Mutating an antibody against an LprI family protein

The target is a lysozyme inhibitor LprI family protein from Phyllobacteriaceae: MIVALFDRPDERSKPMRAIAIAIPALFSVMPAFASNWYEGDYQRCADEDTTVDIVMCVGGLHEEWDARLNAAYRTAIEPLEGERRTQFRDVQRAWIAYRDANCGYYRSGEGTIAAIEGNVCMFALTRDRAEELEMLVGQ

The starting Fv, with its heavy (HC) and light (LC) chains each numbered sequentially, is: VH: EVQLQQSGTVLARPGASVKMSCEASGYTFDWYFMHWLKKRPGQGLEWIGTIYPLNGKTSYNQRFKGKAKLTAVTSTSTAYMELSSLTNEDSAVYYCTRSGPWFPLPNAFSYWGQGTTLTVSS VL: DIQMTQTTSSLSASLGDRVTISCRASQDISNYLTWYQQKPDGTVKLLIYYTKYLRSGVPSRFSGSGSGTDYSLTISNLEQEDVANYFCQQGYSLPWTFGGGTKLEIK

All structures and outcomes here are computed by a structural model and have not been measured.

1. Q: HC Y27 grazes target N70 and R74, HC L105 rests on E63, and LC Y50 covers V52 and M56. With HC Y27T/L105P and LC Y50I, is the binder predicted to hold more firmly? A: No, far less firmly. No reliable pose emerges, so the cause is unclear. The starting design remains the baseline.

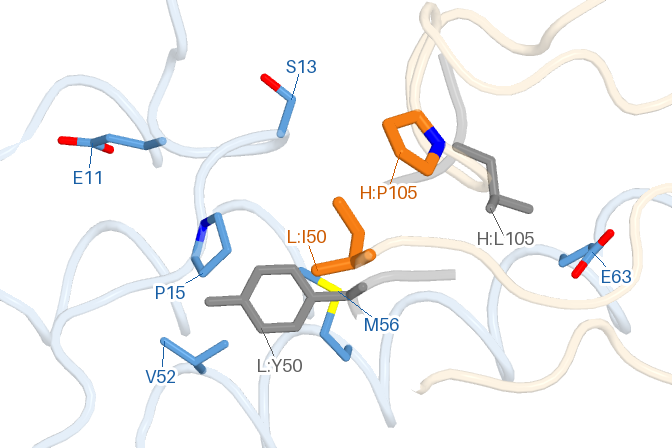
LC Y50I and HC L105P with target V52, M56 and E63 (old side chains gray, new orange, target blue). Only one of the repeated predictions is pictured each time, with dashes for its possible hydrogen bonds; some don't hold up in repeat predictions, and the text doesn't count them.

2. Q: Besides LC Y50 on target V52 and M56, LC K52 brushes D53, and LC Y92 packs and backbone-bonds against R8. What is the predicted net effect of LC Y50H/K52R/Y92A? A: Essentially none, so the baseline stays. Histidine keeps M56, arginine forms a salt bridge with D53, and alanine loses R8. Gains and losses may cancel, or each may matter little.

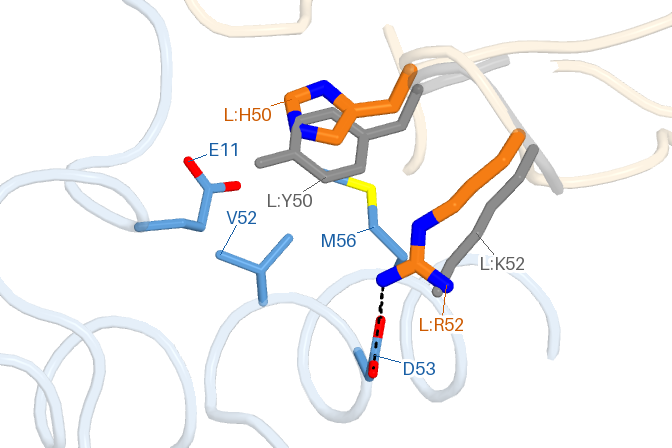
LC Y50H/K52R with target V52, D53 and M56.

3. Q: Identify the predicted impact on binding of LC Y92D alone, replacing the tyrosine against target R8. A: Binding is about unchanged, as is the baseline. Despite its opposite charge, aspartate makes no lasting contact with R8, suggesting that the tyrosine's contact is dispensable.

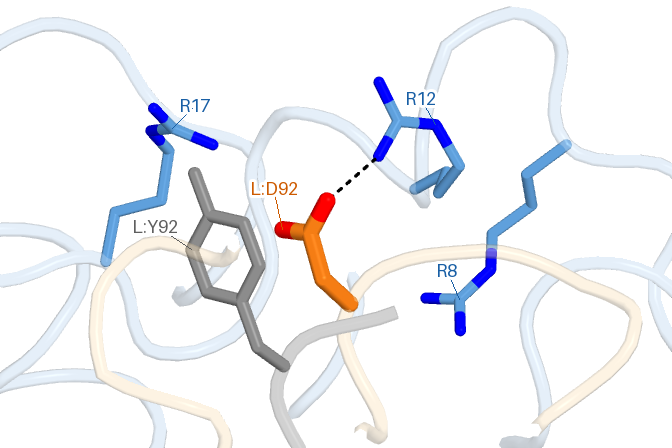
LC Y92D with target R8, R12 and R17.

4. Q: HC P53 has no stable contact, HC F103 lies on target P9 and V55, and LC Y50 on V52 and M56. Good or bad for predicted binding: HC P53Y/F103P with LC Y50M? A: Bad, and they are dropped. The pose is uncertain, though losing two contacting rings and altering loop prolines could both contribute.

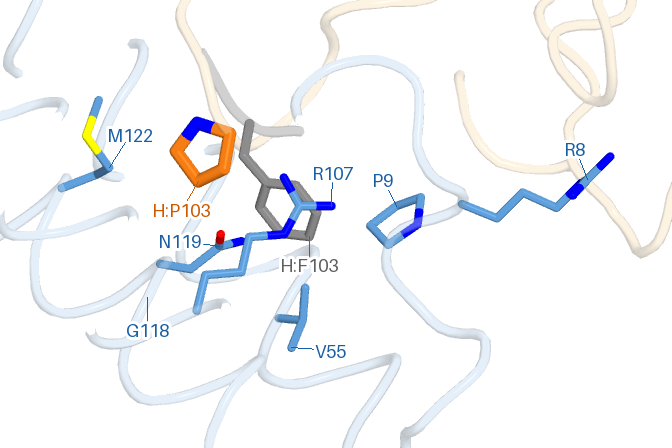
HC F103P with target P9, V55 and R107.

5. Q: What is the expected affinity change for HC Y27F, where tyrosine skims target N70 and R74? A: None to speak of, and the baseline stands. Phenylalanine skims the same residues, so the hydroxyl seems unnecessary.

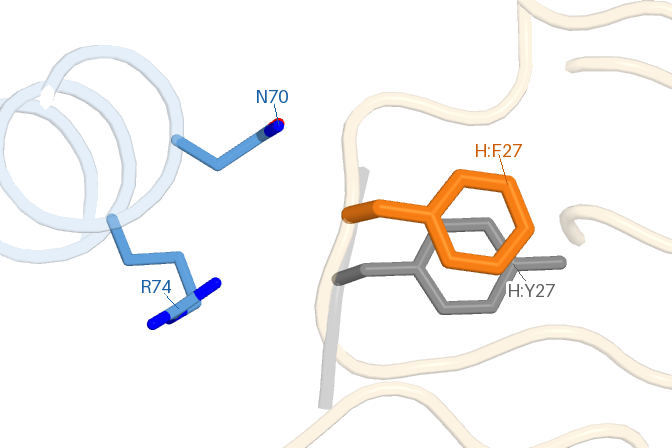
HC Y27F with target N70 and R74.

6. Q: HC F33 sits on target I2 and L5, HC P104 sits on M56, and LC S93 grazes R8. Would HC F33L/P104L with LC S93W give a firmer predicted hold? A: No, a weaker one, so they are discarded. The binder shifts: HC L33 meets F6, HC L104 meets H62, and the tryptophan only brushes M1. HC W102 loses C103. The proline may have helped shape CDR-H3.

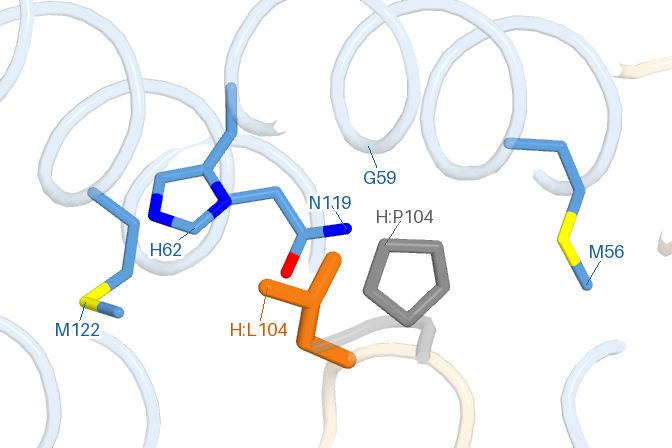
HC P104L with target M56, G59 and H62.

7. Q: HC Y27 lightly touches target N70 and R74, HC D30 forms a salt bridge with R93, and HC F33 covers I2 and L5. What net effect is predicted for HC Y27K/D30N/F33L? A: A loss, leaving the baseline in place. In a shifted pose, lysine and asparagine find no stable partners and leucine merely grazes L5. Removing the charge pair and shrinking the hydrophobic contact are both plausible costs.

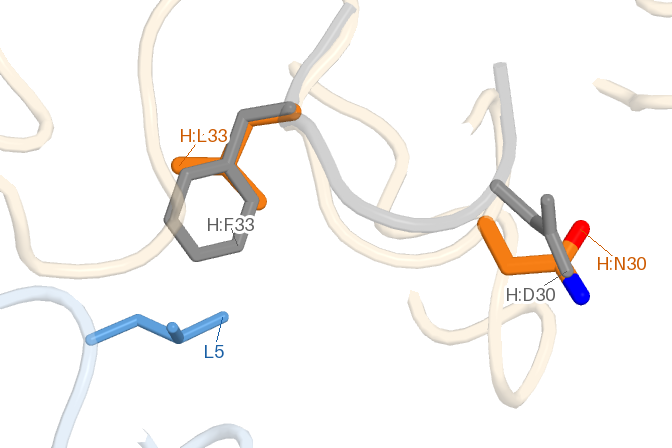
HC D30N/F33L with target L5, the old binder overlaid on the new pose.

8. Q: HC F103 contacts target P9 and V55, HC L105 contacts E63, and LC K52 brushes D53. Identify the predicted impact of HC F103Y/L105H with LC K52H. A: Binding strength increases, and this becomes the baseline. HC Y103 lies against G59 and hydrogen-bonds to E63. HC H105 packs on F6 and P9 and bonds to the D7 backbone, while LC H52 has no steady contact. Rings that both pack and hydrogen-bond may suit this mixed surface, though no mutation is isolated.

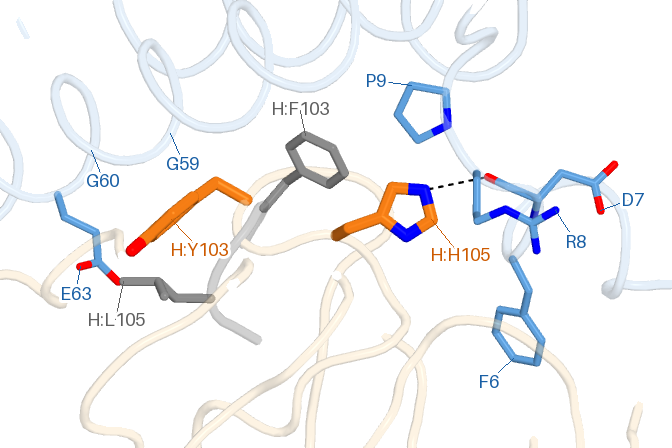
HC F103Y/L105H with target F6, D7, P9, G59 and E63.

9. Q: HC W102 nestles among target D100, C103, G104, R107, G118 and M122, bonding to the C103 backbone. HC H105 contacts F6, D7 and P9, and LC Y32 contacts R8 and V52. Good or bad for predicted binding: HC W102F/H105L with LC Y32D? A: Bad, so the baseline holds. The pose shifts, leucine moves to M56, and aspartate pairs with R8. Phenylalanine keeps only C103, R107 and M122. Being smaller and lacking the indole NH, it probably fits this site less well.

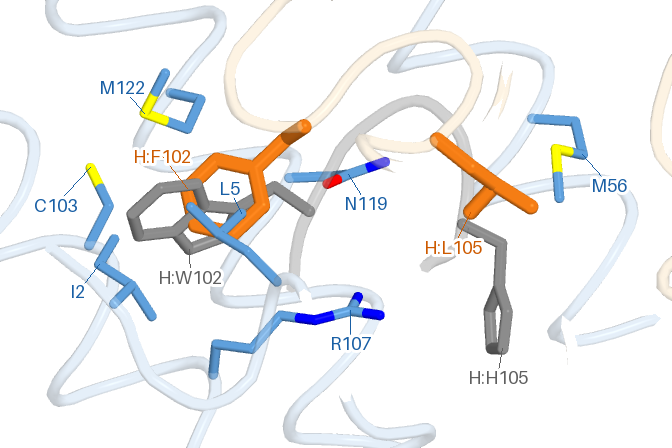
HC W102F/H105L with target M56, C103, R107 and M122.

10. Q: In this baseline, HC W31 lies on target D100, A101 and G104, HC Y32 hydrogen-bonds to D100, and HC F33 covers L5 and F6. What affinity change is expected from HC W31L/Y32F/F33G? A: A large decrease, and they are rejected. No dependable pose is found. Removing two rings and a hydroxyl likely strips CDR-H1 of much of its binding surface.

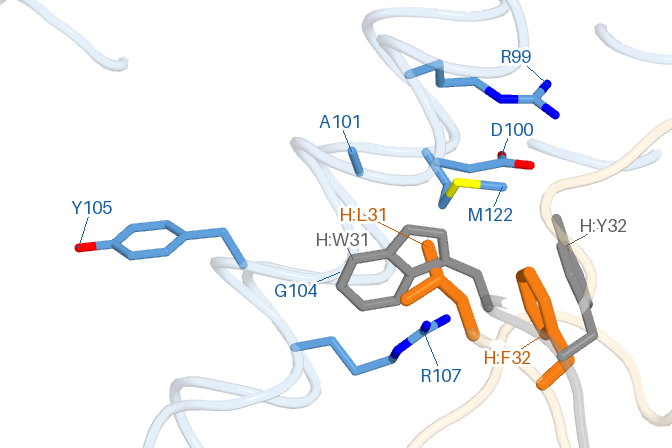
HC W31L/Y32F with target D100, A101 and G104.

11. Q: HC Y103 hydrogen-bonds to target E63, LC Y53 bonds to D53 and covers M56 and C57, and LC R55 forms a salt bridge with E63. Would HC Y103H with LC Y53K/R55S hold more firmly in the model? A: No, much less firmly, and the baseline stays. The pose is unresolved, but disturbing several partners of these acidic residues together may be costly.

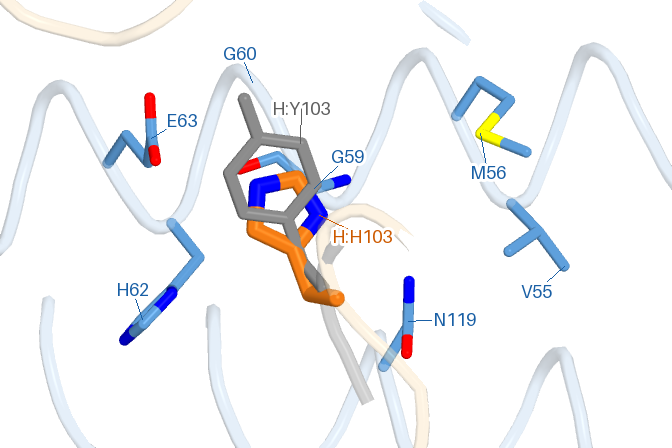
HC Y103H with target G59 and E63, overlaid on the earlier pose.

12. Q: HC Y103 contacts target G59 and E63, HC H105 contacts F6, D7 and P9, and LC L94 has no steady partner. What is the predicted net effect of HC Y103W/H105N with LC L94W? A: A loss, so none is kept. The binder moves, HC W103 only grazes R107, HC N105 loses contact, and LC W94 skims P9 and E11. HC W102 also loses its bond to C103. The bulkier rings may not fit the previous arrangement.

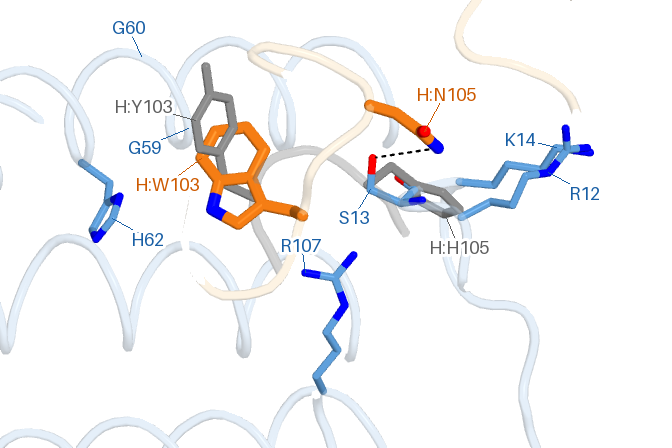
HC Y103W/H105N with target G59, H62 and R107.

13. Q: HC G100, in CDR-H3, makes no stable contact. Identify the predicted impact of HC G100L. A: Binding strength increases, giving a new baseline. Leucine packs against target H62, E63 and D66, probably filling space that glycine leaves empty; even charged side chains offer carbon atoms to pack on. The pose also shifts: HC T28 and W31 leave target D100 for N70 and L69 respectively, and HC D30 pairs with R93.

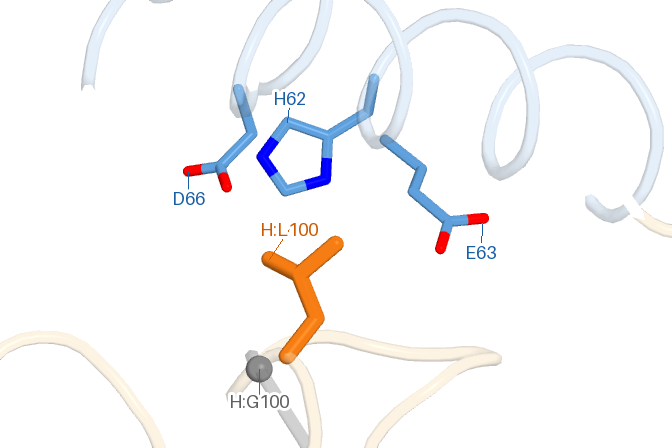
HC G100L with target H62, E63 and D66, the old binder overlaid on the new pose.

14. Q: HC Y32 now hydrogen-bonds to target D66, HC H105 bonds to the G59 backbone and touches E63, and HC P106 rests on F6. Good or bad for predicted binding: HC Y32P/H105P/P106S? A: Very bad, and they are discarded. There is no trustworthy pose to inspect. Proline cannot donate either hydrogen bond and may distort both loops.

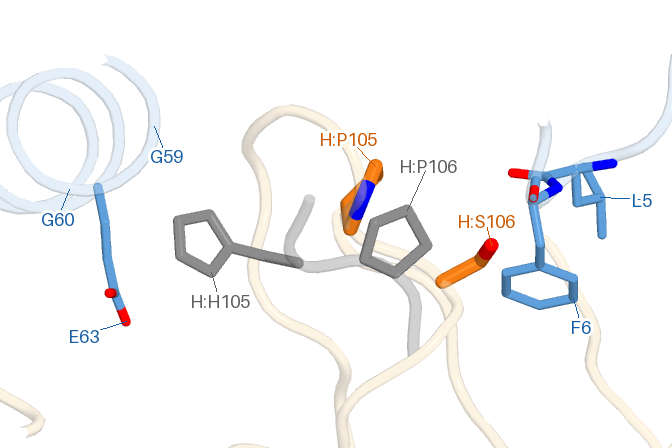
HC H105P/P106S with target F6, G59 and E63, overlaid on the earlier pose.

15. Q: HC L54 just reaches target R93 and I96, LC Y32 lies on R8 and M56, and LC Y92 packs and backbone-bonds against R8. What affinity change is expected from HC L54F with LC Y32A/Y92F? A: A large increase, and all three enter the baseline. In a shifted pose, HC F54 packs on R93 and I96 and bonds to R93 through its backbone. LC A32 has no steady contact, and LC F92 meets R12. The broader HC ring plausibly covers this helix better, but the LC mutations may share the credit.

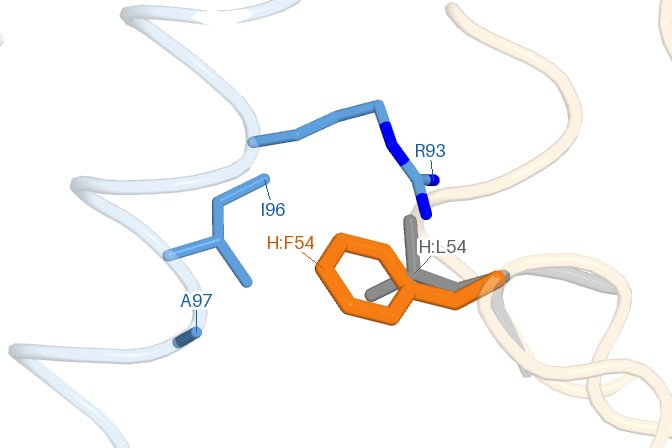
HC L54F with target R93, I96 and A97.

16. Q: HC Y103 now rests on target V55 and M56, with its backbone bonded to N119. Would HC Y103F give a firmer predicted hold? A: No, about the same, so tyrosine stays. Phenylalanine keeps all these contacts, suggesting that the hydroxyl adds little in this pose.

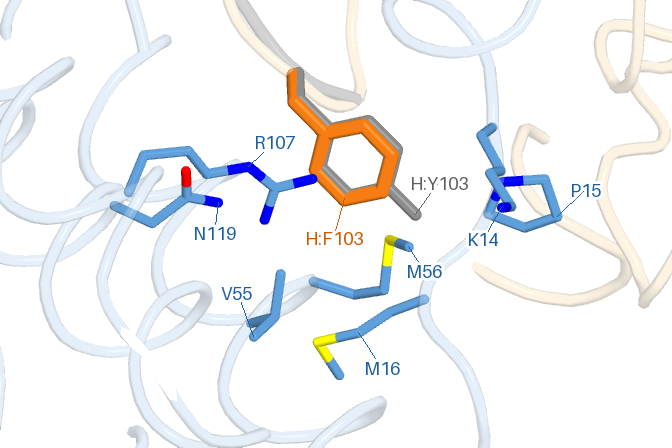
HC Y103F with target V55, M56 and N119.

17. Q: HC Y27 grazes target N70 and R74, HC S59 touches F6, and HC Y103 contacts V55, M56 and N119. What net effect is predicted for HC Y27E/S59D/Y103L? A: A large loss, and the baseline stands. The binder shifts. Glutamate gains salt bridges with R85 and R89, but aspartate only skims M1 and I2, leucine only skims R8 and R107, and HC T28 loses its hydrogen bonds to N70. The new charge pairs apparently cannot offset the lost fit.

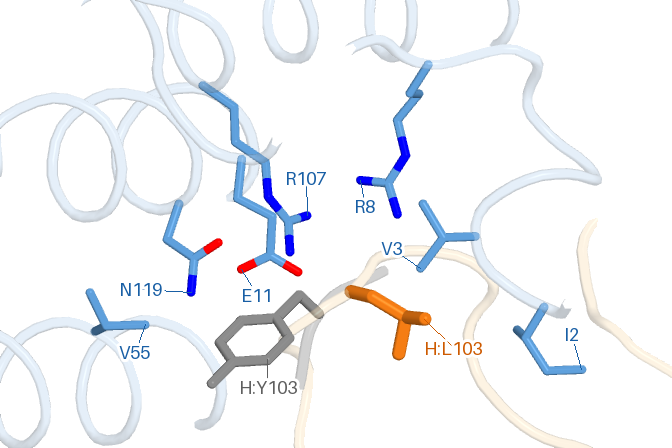
HC Y103L with target R8, V55 and R107.

The best design is that of trial 15, carrying HC L54F/G100L/F103Y/L105H and LC Y32A/K52H/Y92F. It has a confidently modelled interface and is predicted to bind far better than the start: VH: EVQLQQSGTVLARPGASVKMSCEASGYTFDWYFMHWLKKRPGQGLEWIGTIYPFNGKTSYNQRFKGKAKLTAVTSTSTAYMELSSLTNEDSAVYYCTRSLPWYPHPNAFSYWGQGTTLTVSS VL: DIQMTQTTSSLSASLGDRVTISCRASQDISNALTWYQQKPDGTVKLLIYYTHYLRSGVPSRFSGSGSGTDYSLTISNLEQEDVANYFCQQGFSLPWTFGGGTKLEIK

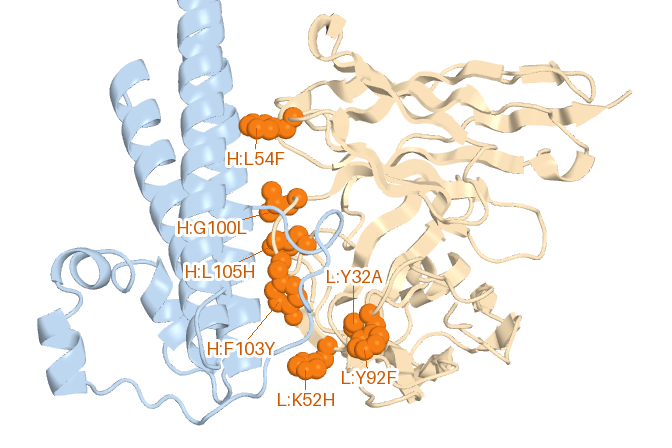
The final complex, with the target pale blue, the binder pale orange and mutated side chains as orange spheres.

The predictions favor an interface carried mostly by HC rings on the target's helices: HC W31 across L69, Y73 and I96, HC F54 on R93 and I96, HC F33 on the loop residues L5 and F6, and HC W102 among C103, R107 and M122. HC 103 suits tyrosine or phenylalanine, covering V55 and M56 alongside HC P104 and LC Y50 and Y53. The clearest single gain is leucine at HC 100, against H62, E63 and D66.

Polar partners complete the modelled fit: HC T28 for N70, HC Y32 for D66, HC H105 for the G59 backbone, LC Y53 for D53, and the acidic HC D30 for R89 and R93. Contact with target R8 appears optional. The predictions disfavor shrinking the contacting HC rings, introducing prolines into the HC loops, and trading packing for salt bridges, though these warnings all rest on combined mutations.